# Refining a nanobody against a carbon storage regulator

The target was the carbon storage regulator from Alphaproteobacteria.

Target sequence: MALILGVKIGDVVDVAERWVAVLSIDTRESATLIGSGGQKITVSSDQMTQVAPDVWIGLGPDAATSRLRLVFDAPRHIPITRRHD

Starting nanobody, numbered sequentially along the chain: EVQLVESGGGLVQPGGSLRLSCTASGMTFIILSMGWYRQAPGNQRELAATILSNGITLYADSVKGRFTISRDKNTVYLQMNSLKPEDTAVYYCHLIARIASGPVLEYWGQGTQVTVSS

Predicted starting complex, target first:
Amino acid sequence: MALILGVKIGDVVDVAERWVAVLSIDTRESATLIGSGGQKITVSSDQMTQVAPDVWIGLGPDAATSRLRLVFDAPRHIPITRRHD
Amino acid sequence: EVQLVESGGGLVQPGGSLRLSCTASGMTFIILSMGWYRQAPGNQRELAATILSNGITLYADSVKGRFTISRDKNTVYLQMNSLKPEDTAVYYCHLIARIASGPVLEYWGQGTQVTVSS
Repeated sequence: MALILGVKIGDVVDVAERWVAVLSIDTRESATLIGSGGQKITVSSDQMTQVAPDVWIGLGPDAATSRLRLVFDAPRHIPITRRHD
Repeated sequence: EVQLVESGGGLVQPGGSLRLSCTASGMTFIILSMGWYRQAPGNQRELAATILSNGITLYADSVKGRFTISRDKNTVYLQMNSLKPEDTAVYYCHLIARIASGPVLEYWGQGTQVTVSS
């Protein structure tokens, strides 16, 4: 299942009991995140990166310096939500 | 080159407190995140706490409410209260930074031992 979330630098997305946070938009085709496991995660528009068991993340084609879309490929039962206050 | 200098580790009784500090120096860079990872014997290295460039703080569930991360310029601090034997580990300073319009790079400290034992 593919889920698309609009995010900006500083946003946190909860993935079940884990999370990823958006650190920077690096190019039109890549961004840098940090995961709750402490890993630096590079996401790109041309490949998917695993961030949790059965959960893969990619970058939508229209990445910009302050706005981007994250594409999640995950089973339906795994909750994925952008954190809000 | 970037250097991370850690301090503040040591031996403390359960329920005690320690304050870790880490200063990043060397090159002109933009800090994206700065934080602390820990590794106990036989375990994988895990995130304890990190602070993002916009001031958002993120914690492992196991330390929430007991640890507080803060940053002043290029120095990150970890206040560790109500320490438990399970907190015993080597604590590593971690930096994710960008140099001007260049690549995003990851840097690690040498580690400081925290031991919580009666």

All structures and binding outcomes described here were computed, not measured.

## Step 1: Thr50 to Leu and Tyr59 to Trp

Replacing the binder's Thr50 with Leu and Tyr59 with Trp, both in CDR2, left predicted affinity about unchanged. Leu50 only grazed the target's Trp19 and Ile34, as Thr50 had, and Trp59 lost the tyrosine's faint contact with Trp19. The starting design remained the incumbent, meaning the best design so far.

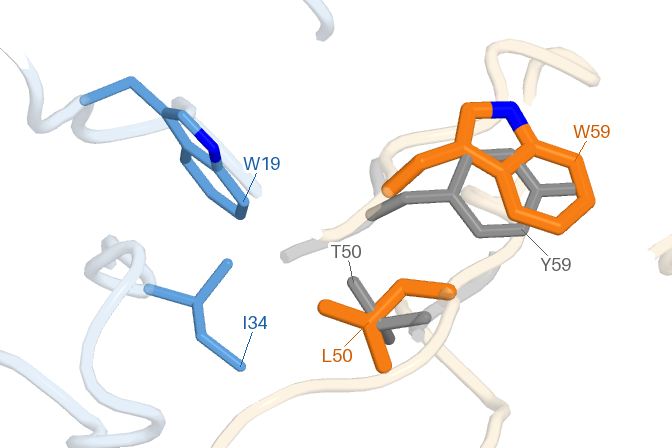
Thr50 to Leu and Tyr59 to Trp near Trp19 and Ile34, with old side chains in gray, new ones in orange and target residues in blue. Throughout, dashed lines are the polar contacts of just the one model drawn; the description keeps to bonds found in a majority of the models.

## Step 2: Thr50 to Trp

With Thr50 changed to Trp, the design ranked far worse and could not be placed reliably on the target. Since leucine had been tolerated here, the space beside the target's Trp19 and Ile34 probably had room for a modest side chain but not for a rigid double ring.

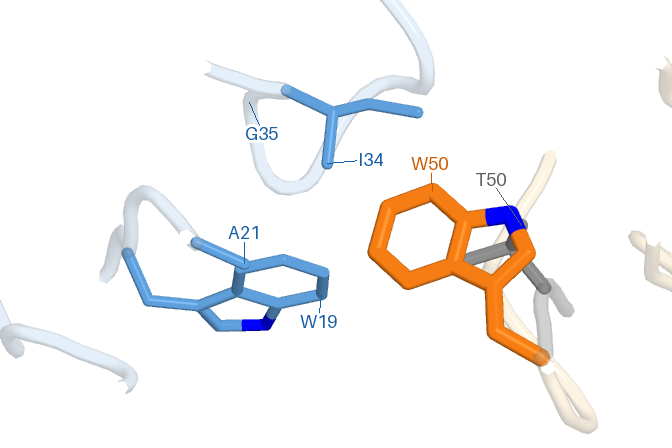
Thr50 to Trp beside the target's Trp19, Ala21, Ile34 and Gly35.

## Step 3: Asn54 to Phe and Ile96 to Pro

Asn54 to Phe in CDR2, together with Ile96 to Pro in CDR3, was predicted to destabilize the complex severely. No dependable binding arrangement emerged. Asn54 had only skimmed the target's Ile9 and Gly10, whereas Ile96 had rested against Leu23, Ile34 and Lys40. Proline may have removed that packing and distorted the backbone, though the phenylalanine could also have contributed.

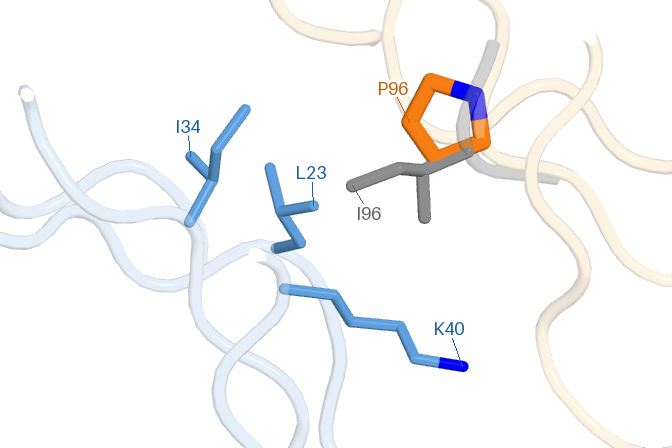
Ile96 to Pro with the target's Leu23, Ile34 and Lys40.

## Step 4: Ser33 to Ile and Glu106 to Gln

Predicted affinity was much lower after Ser33 to Ile in CDR1 and Glu106 to Gln in CDR3. The binder's position became uncertain. Ser33 had lain against the target's Leu23, where a branched side chain might fit poorly, and Glu106 against the positive Lys40, where glutamine offered no opposite charge. Either replacement could have been responsible.

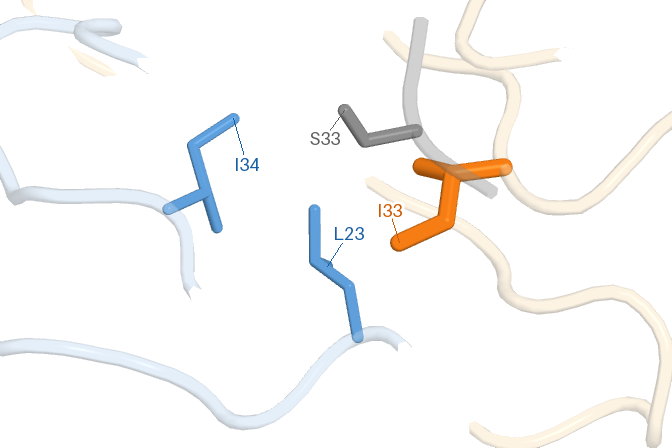
Ser33 to Ile next to the target's Leu23 and Ile34.

## Step 5: Leu32 to Gly and Leu58 to Asp

Changing Leu32 to Gly in CDR1 and Leu58 to Asp in CDR2 gave a design that ranked far worse. It yielded no trustworthy model of the complex. Leu32 had covered the target's Leu23 and Ser24, and Leu58 its Val12 and Trp19. Glycine removed one nonpolar side chain and aspartate swapped the other for a charge, so both were plausible causes.

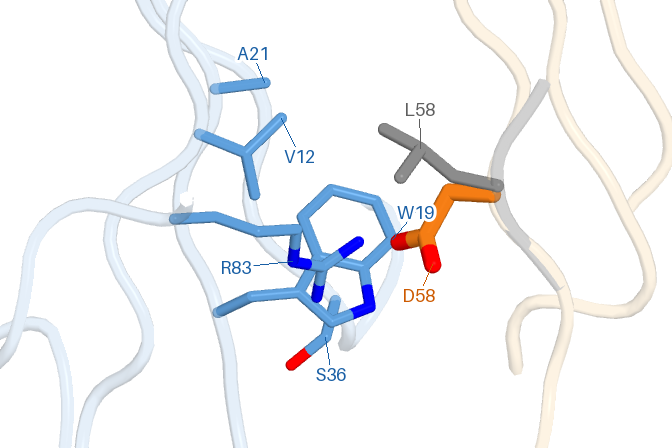
Leu58 to Asp, laid onto the earlier design's pose, near the target's Val12, Trp19 and Arg83.

## Step 6: Thr50 to Phe and Glu106 to Trp

Thr50 to Phe combined with Glu106 to Trp was predicted to destabilize the complex greatly. The binder found no convincing placement. Phenylalanine may have crowded the target's Trp19 and Ile34, as suspected in step 2, while tryptophan removed the negative charge beside its Lys40. The two effects could not be separated.

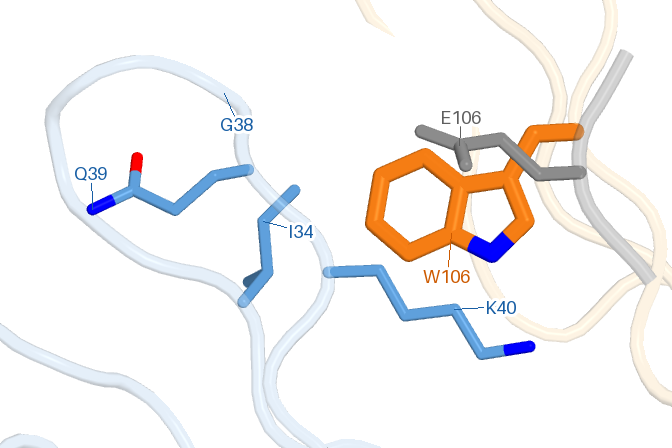
Glu106 to Trp near the target's Ile34, Gly38, Gln39 and Lys40.

## Step 7: Leu58 to Lys

On its own, Leu58 to Lys made predicted affinity far lower and left the binding geometry unresolved. Leucine had met the target's Val12 and Trp19, a nonpolar surface that would do little to compensate a charged group for losing its surrounding water. The nearby target Arg83 may also have repelled the lysine.

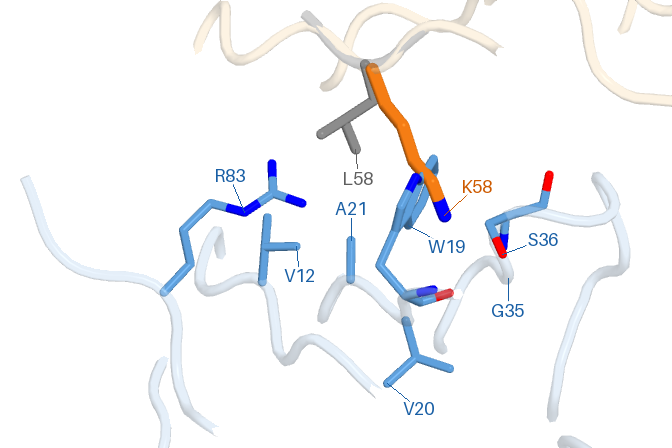
Leu58 to Lys, laid onto the earlier design's pose, among target residues including Val12, Trp19 and Arg83.

## Step 8: Leu58 to Met

The Leu58 to Met variant ranked about level with the incumbent. Methionine kept the packing against the target's Val12 and Trp19 and reached Arg83 as well, while the binder's Ser33 lost its contact with Leu23. A flexible, nonpolar side chain of similar size apparently did leucine's job, but without a gain it was not carried forward.

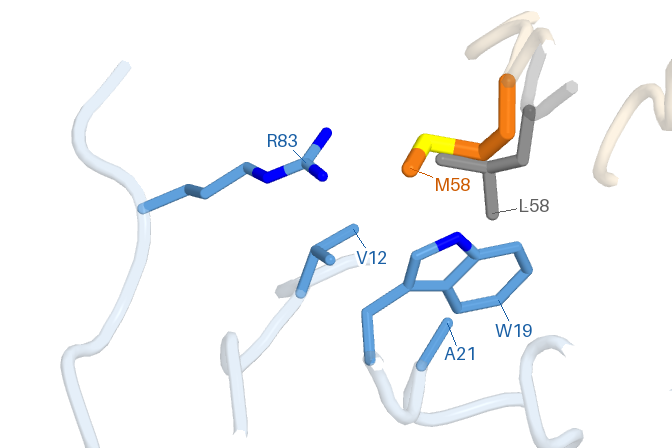
Leu58 to Met against the target's Val12, Trp19, Ala21 and Arg83.

## Step 9: Val104 to Leu and Glu106 to Tyr

Two CDR3 replacements, Val104 to Leu and Glu106 to Tyr, together ranked far worse. The resulting model was too uncertain to read contacts from. Val104 had leaned on the target's Thr32 and made a backbone hydrogen bond to Lys40, the residue that Glu106 also touched. Extra bulk or the lost charge may have unsettled this stretch of the loop.

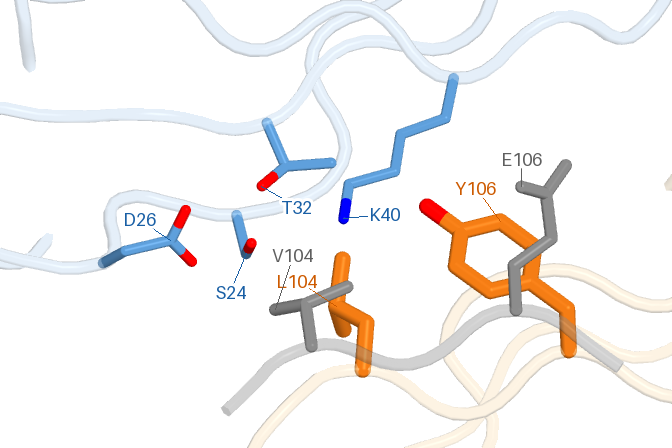
Val104 to Leu and Glu106 to Tyr near the target's Ser24, Asp26, Thr32 and Lys40.

## Step 10: Leu58 to Trp

Leu58 to Trp was predicted to destabilize the complex sharply, and no credible bound arrangement was found. Tryptophan is hydrophobic, but that was evidently not enough against the target's Val12 and Trp19. The site had accepted leucine and methionine, which suggested that the larger, rigid ring did not fit.

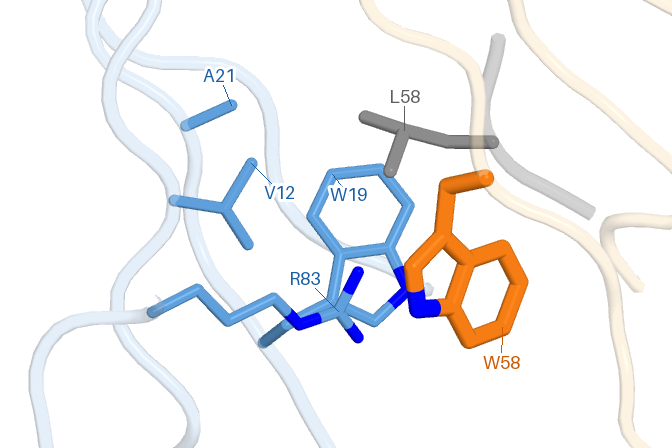
Leu58 to Trp beside the target's Val12, Trp19, Ala21 and Arg83.

## Step 11: Leu58 to Phe and Val104 to Arg

With Leu58 changed to Phe and Val104 to Arg, predicted affinity was much lower. The binder had no well-defined position. Phenylalanine put another ring against the target's Val12 and Trp19, and arginine brought a long, positive side chain close to Lys40. Crowding, repulsion or both might have been at work.

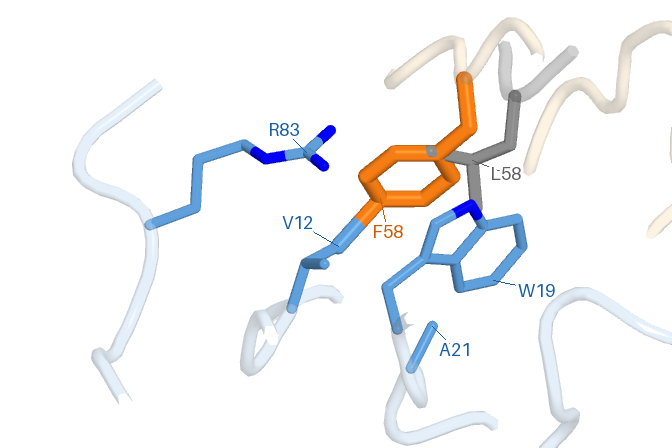
Leu58 to Phe with the target's Val12, Trp19, Ala21 and Arg83.

## Step 12: Leu32 to Phe and Ser33 to Gln

Leu32 to Phe and Ser33 to Gln, neighbors in CDR1, made little difference to the ranking. Phe32 kept leucine's contacts with the target's Leu23 and Ser24, and Gln33 touched Ile34 in addition to Leu23. However, the binder's Arg98 lost its hydrogen bond to Ser24 and its salt bridge to Asp26. Gains and losses may have canceled, and the incumbent stayed.

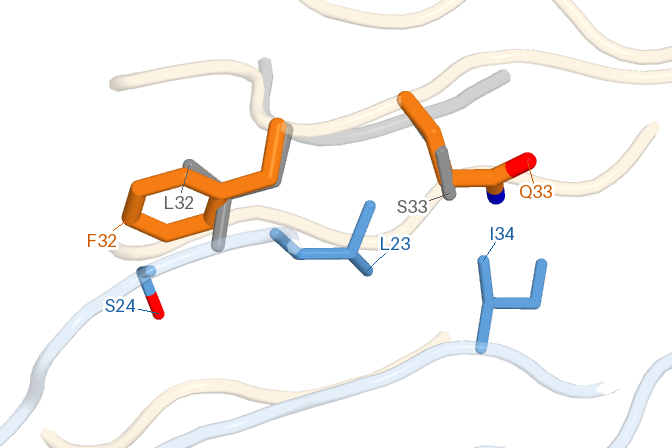
Leu32 to Phe and Ser33 to Gln over the target's Leu23, Ser24 and Ile34.

## Step 13: Asn54 to Ser

Predicted affinity hardly moved when Asn54 became Ser. Asparagine had brushed the target's loop residue Ile9 and the adjacent Gly10, and the shorter serine brushed only Gly10. Such marginal contacts seemed to contribute little, and the replacement was not kept.

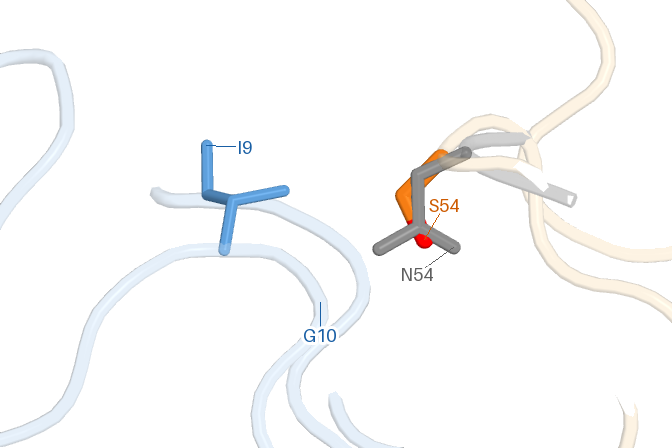
Asn54 to Ser near the target's Ile9 and Gly10.

## Step 14: Ile56 to Arg

Ile56 to Arg, in CDR2, was predicted to stabilize the complex. Isoleucine had simply rested on the target's Gly10. Arginine hydrogen-bonded to that residue's backbone, packed against Val12 and formed a salt bridge with Asp85 at the end of the chain.

Its long nonpolar stem and charged tip suited this mixed surface, and the new interactions apparently outweighed the nearby positive charge of the target's Arg83. This design became the incumbent.

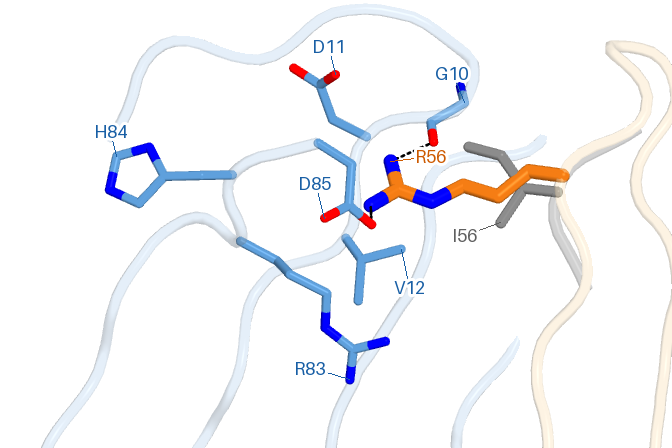
Ile56 to Arg among target residues including Gly10, Val12, Arg83 and Asp85.

## Step 15: Ile30 to Arg and Glu106 to Asp

Adding Ile30 to Arg in CDR1 and Glu106 to Asp in CDR3 gave a design that ranked better. The local contacts did not explain why: position 30 had no consistent target contact before or after, and Asp106 kept the negative charge but met the target's Lys40 only lightly.

Elsewhere, the binder's framework residue Tyr37 gained packing against the target's Gly37, Leu52 against Gly10, and His94 against Gly38. The binder may have settled differently, though neither replacement could be credited alone. Both joined Arg56 in the new incumbent.

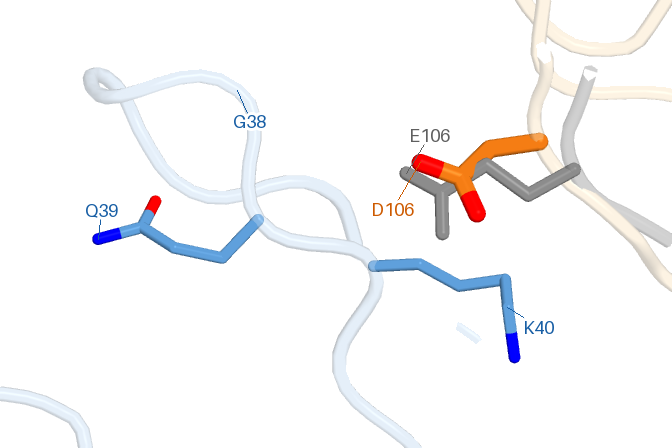
Glu106 to Asp beside the target's Gly38, Gln39 and Lys40.

## Step 16: Ile96 to Leu

Ile96 to Leu left predicted affinity far lower than the incumbent's. Isoleucine had packed against the target's Leu23, Ile34 and Lys40, which leucine only grazed. The binder's Tyr37 and His94 also lost their respective packing against Gly37 and Gly38.

The binder gained contacts from Leu52 to Leu23 and from Val104 to Thr32, plus a salt bridge from Asp106 to Lys40, but these did not compensate. Leucine and isoleucine differ only in where they branch, so shape appeared decisive here.

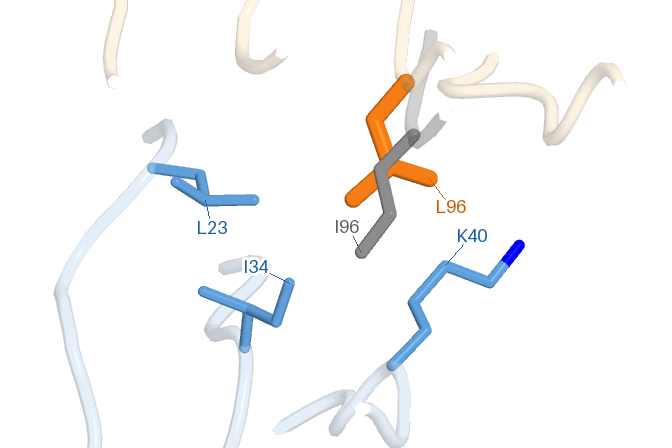
Ile96 to Leu against the target's Leu23, Ile34 and Lys40.

## Step 17: Arg56 to Thr

When Arg56 was replaced with Thr, the design ranked worse. The short, neutral threonine made only glancing contact with the target's Gly10 and Val12, giving up the backbone hydrogen bond and the salt bridge to Asp85. Packing from the binder's Tyr37 to Gly37 and from His94 to Gly38 also disappeared. The result supported the inference that arginine's reach and charge mattered, and Arg56 stayed.

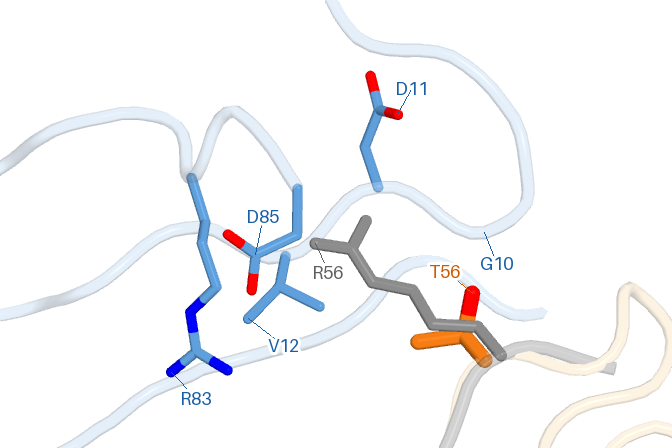
Arg56 to Thr near the target's Gly10, Val12, Arg83 and Asp85.

## Step 18: Asp106 to Tyr

Asp106 to Tyr was predicted to destabilize the complex substantially. Tyrosine packed against the target's Lys40, which aspartate had scarcely reached, so closer contact did not explain the result. Every variant lacking an acid at position 106 had fared badly, and this one isolated the position. Charge complementarity probably mattered more than packing, and Asp106 was retained.

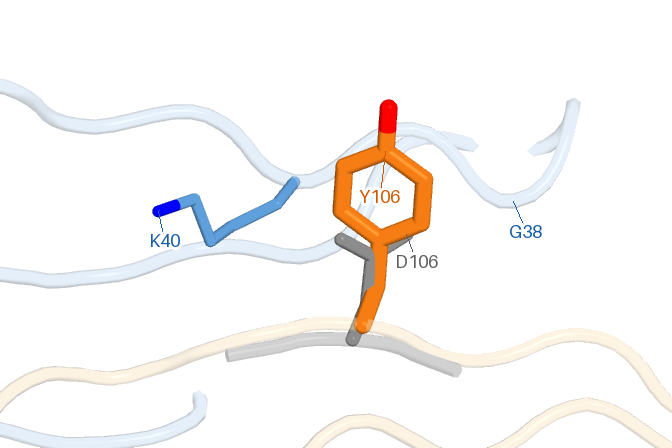
Asp106 to Tyr beside the target's Gly38 and Lys40.

## The final design

The best design was the one from step 15, carrying Ile30 to Arg, Ile56 to Arg and Glu106 to Asp. It ranked far better than the starting nanobody, although its predicted interface was only moderately confident.

Final sequence: EVQLVESGGGLVQPGGSLRLSCTASGMTFRILSMGWYRQAPGNQRELAATILSNGRTLYADSVKGRFTISRDKNTVYLQMNSLKPEDTAVYYCHLIARIASGPVLDYWGQGTQVTVSS

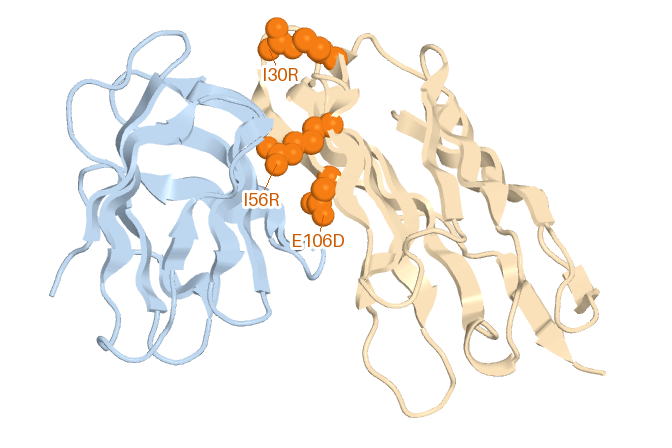
The whole final complex, with the target in pale blue, the binder in pale orange and the side chains that differ from the start as orange spheres.

## What this target wants from a binder

The predictions favored closely fitted nonpolar side chains on the target's strands. Binder position 96 did best as isoleucine against Leu23, Ile34 and Lys40, and position 58 as leucine or methionine against Val12 and Trp19. Around them, the binder's Leu32 and Ser33 covered Leu23, Leu47 met Trp19, Leu52 met Gly10, and Tyr37 and His94 lay against the target's glycine-containing turn, with Tyr37 hydrogen-bonding to the Gly38 backbone.

They also favored complementary charges: arginine at binder position 56, reaching the target's Gly10 backbone and Asp85, and an acidic residue at 106 near Lys40. The final model retained a salt bridge from the binder's Arg98 to Asp26 and a backbone hydrogen bond from Val104 to Lys40, though neither was tested in isolation.

The clearest things to avoid, according to the predictions, were tryptophan at binder position 50 or 58, lysine at 58, a short neutral residue at 56, tyrosine in place of the acid at 106, and even the conservative swap to leucine at 96.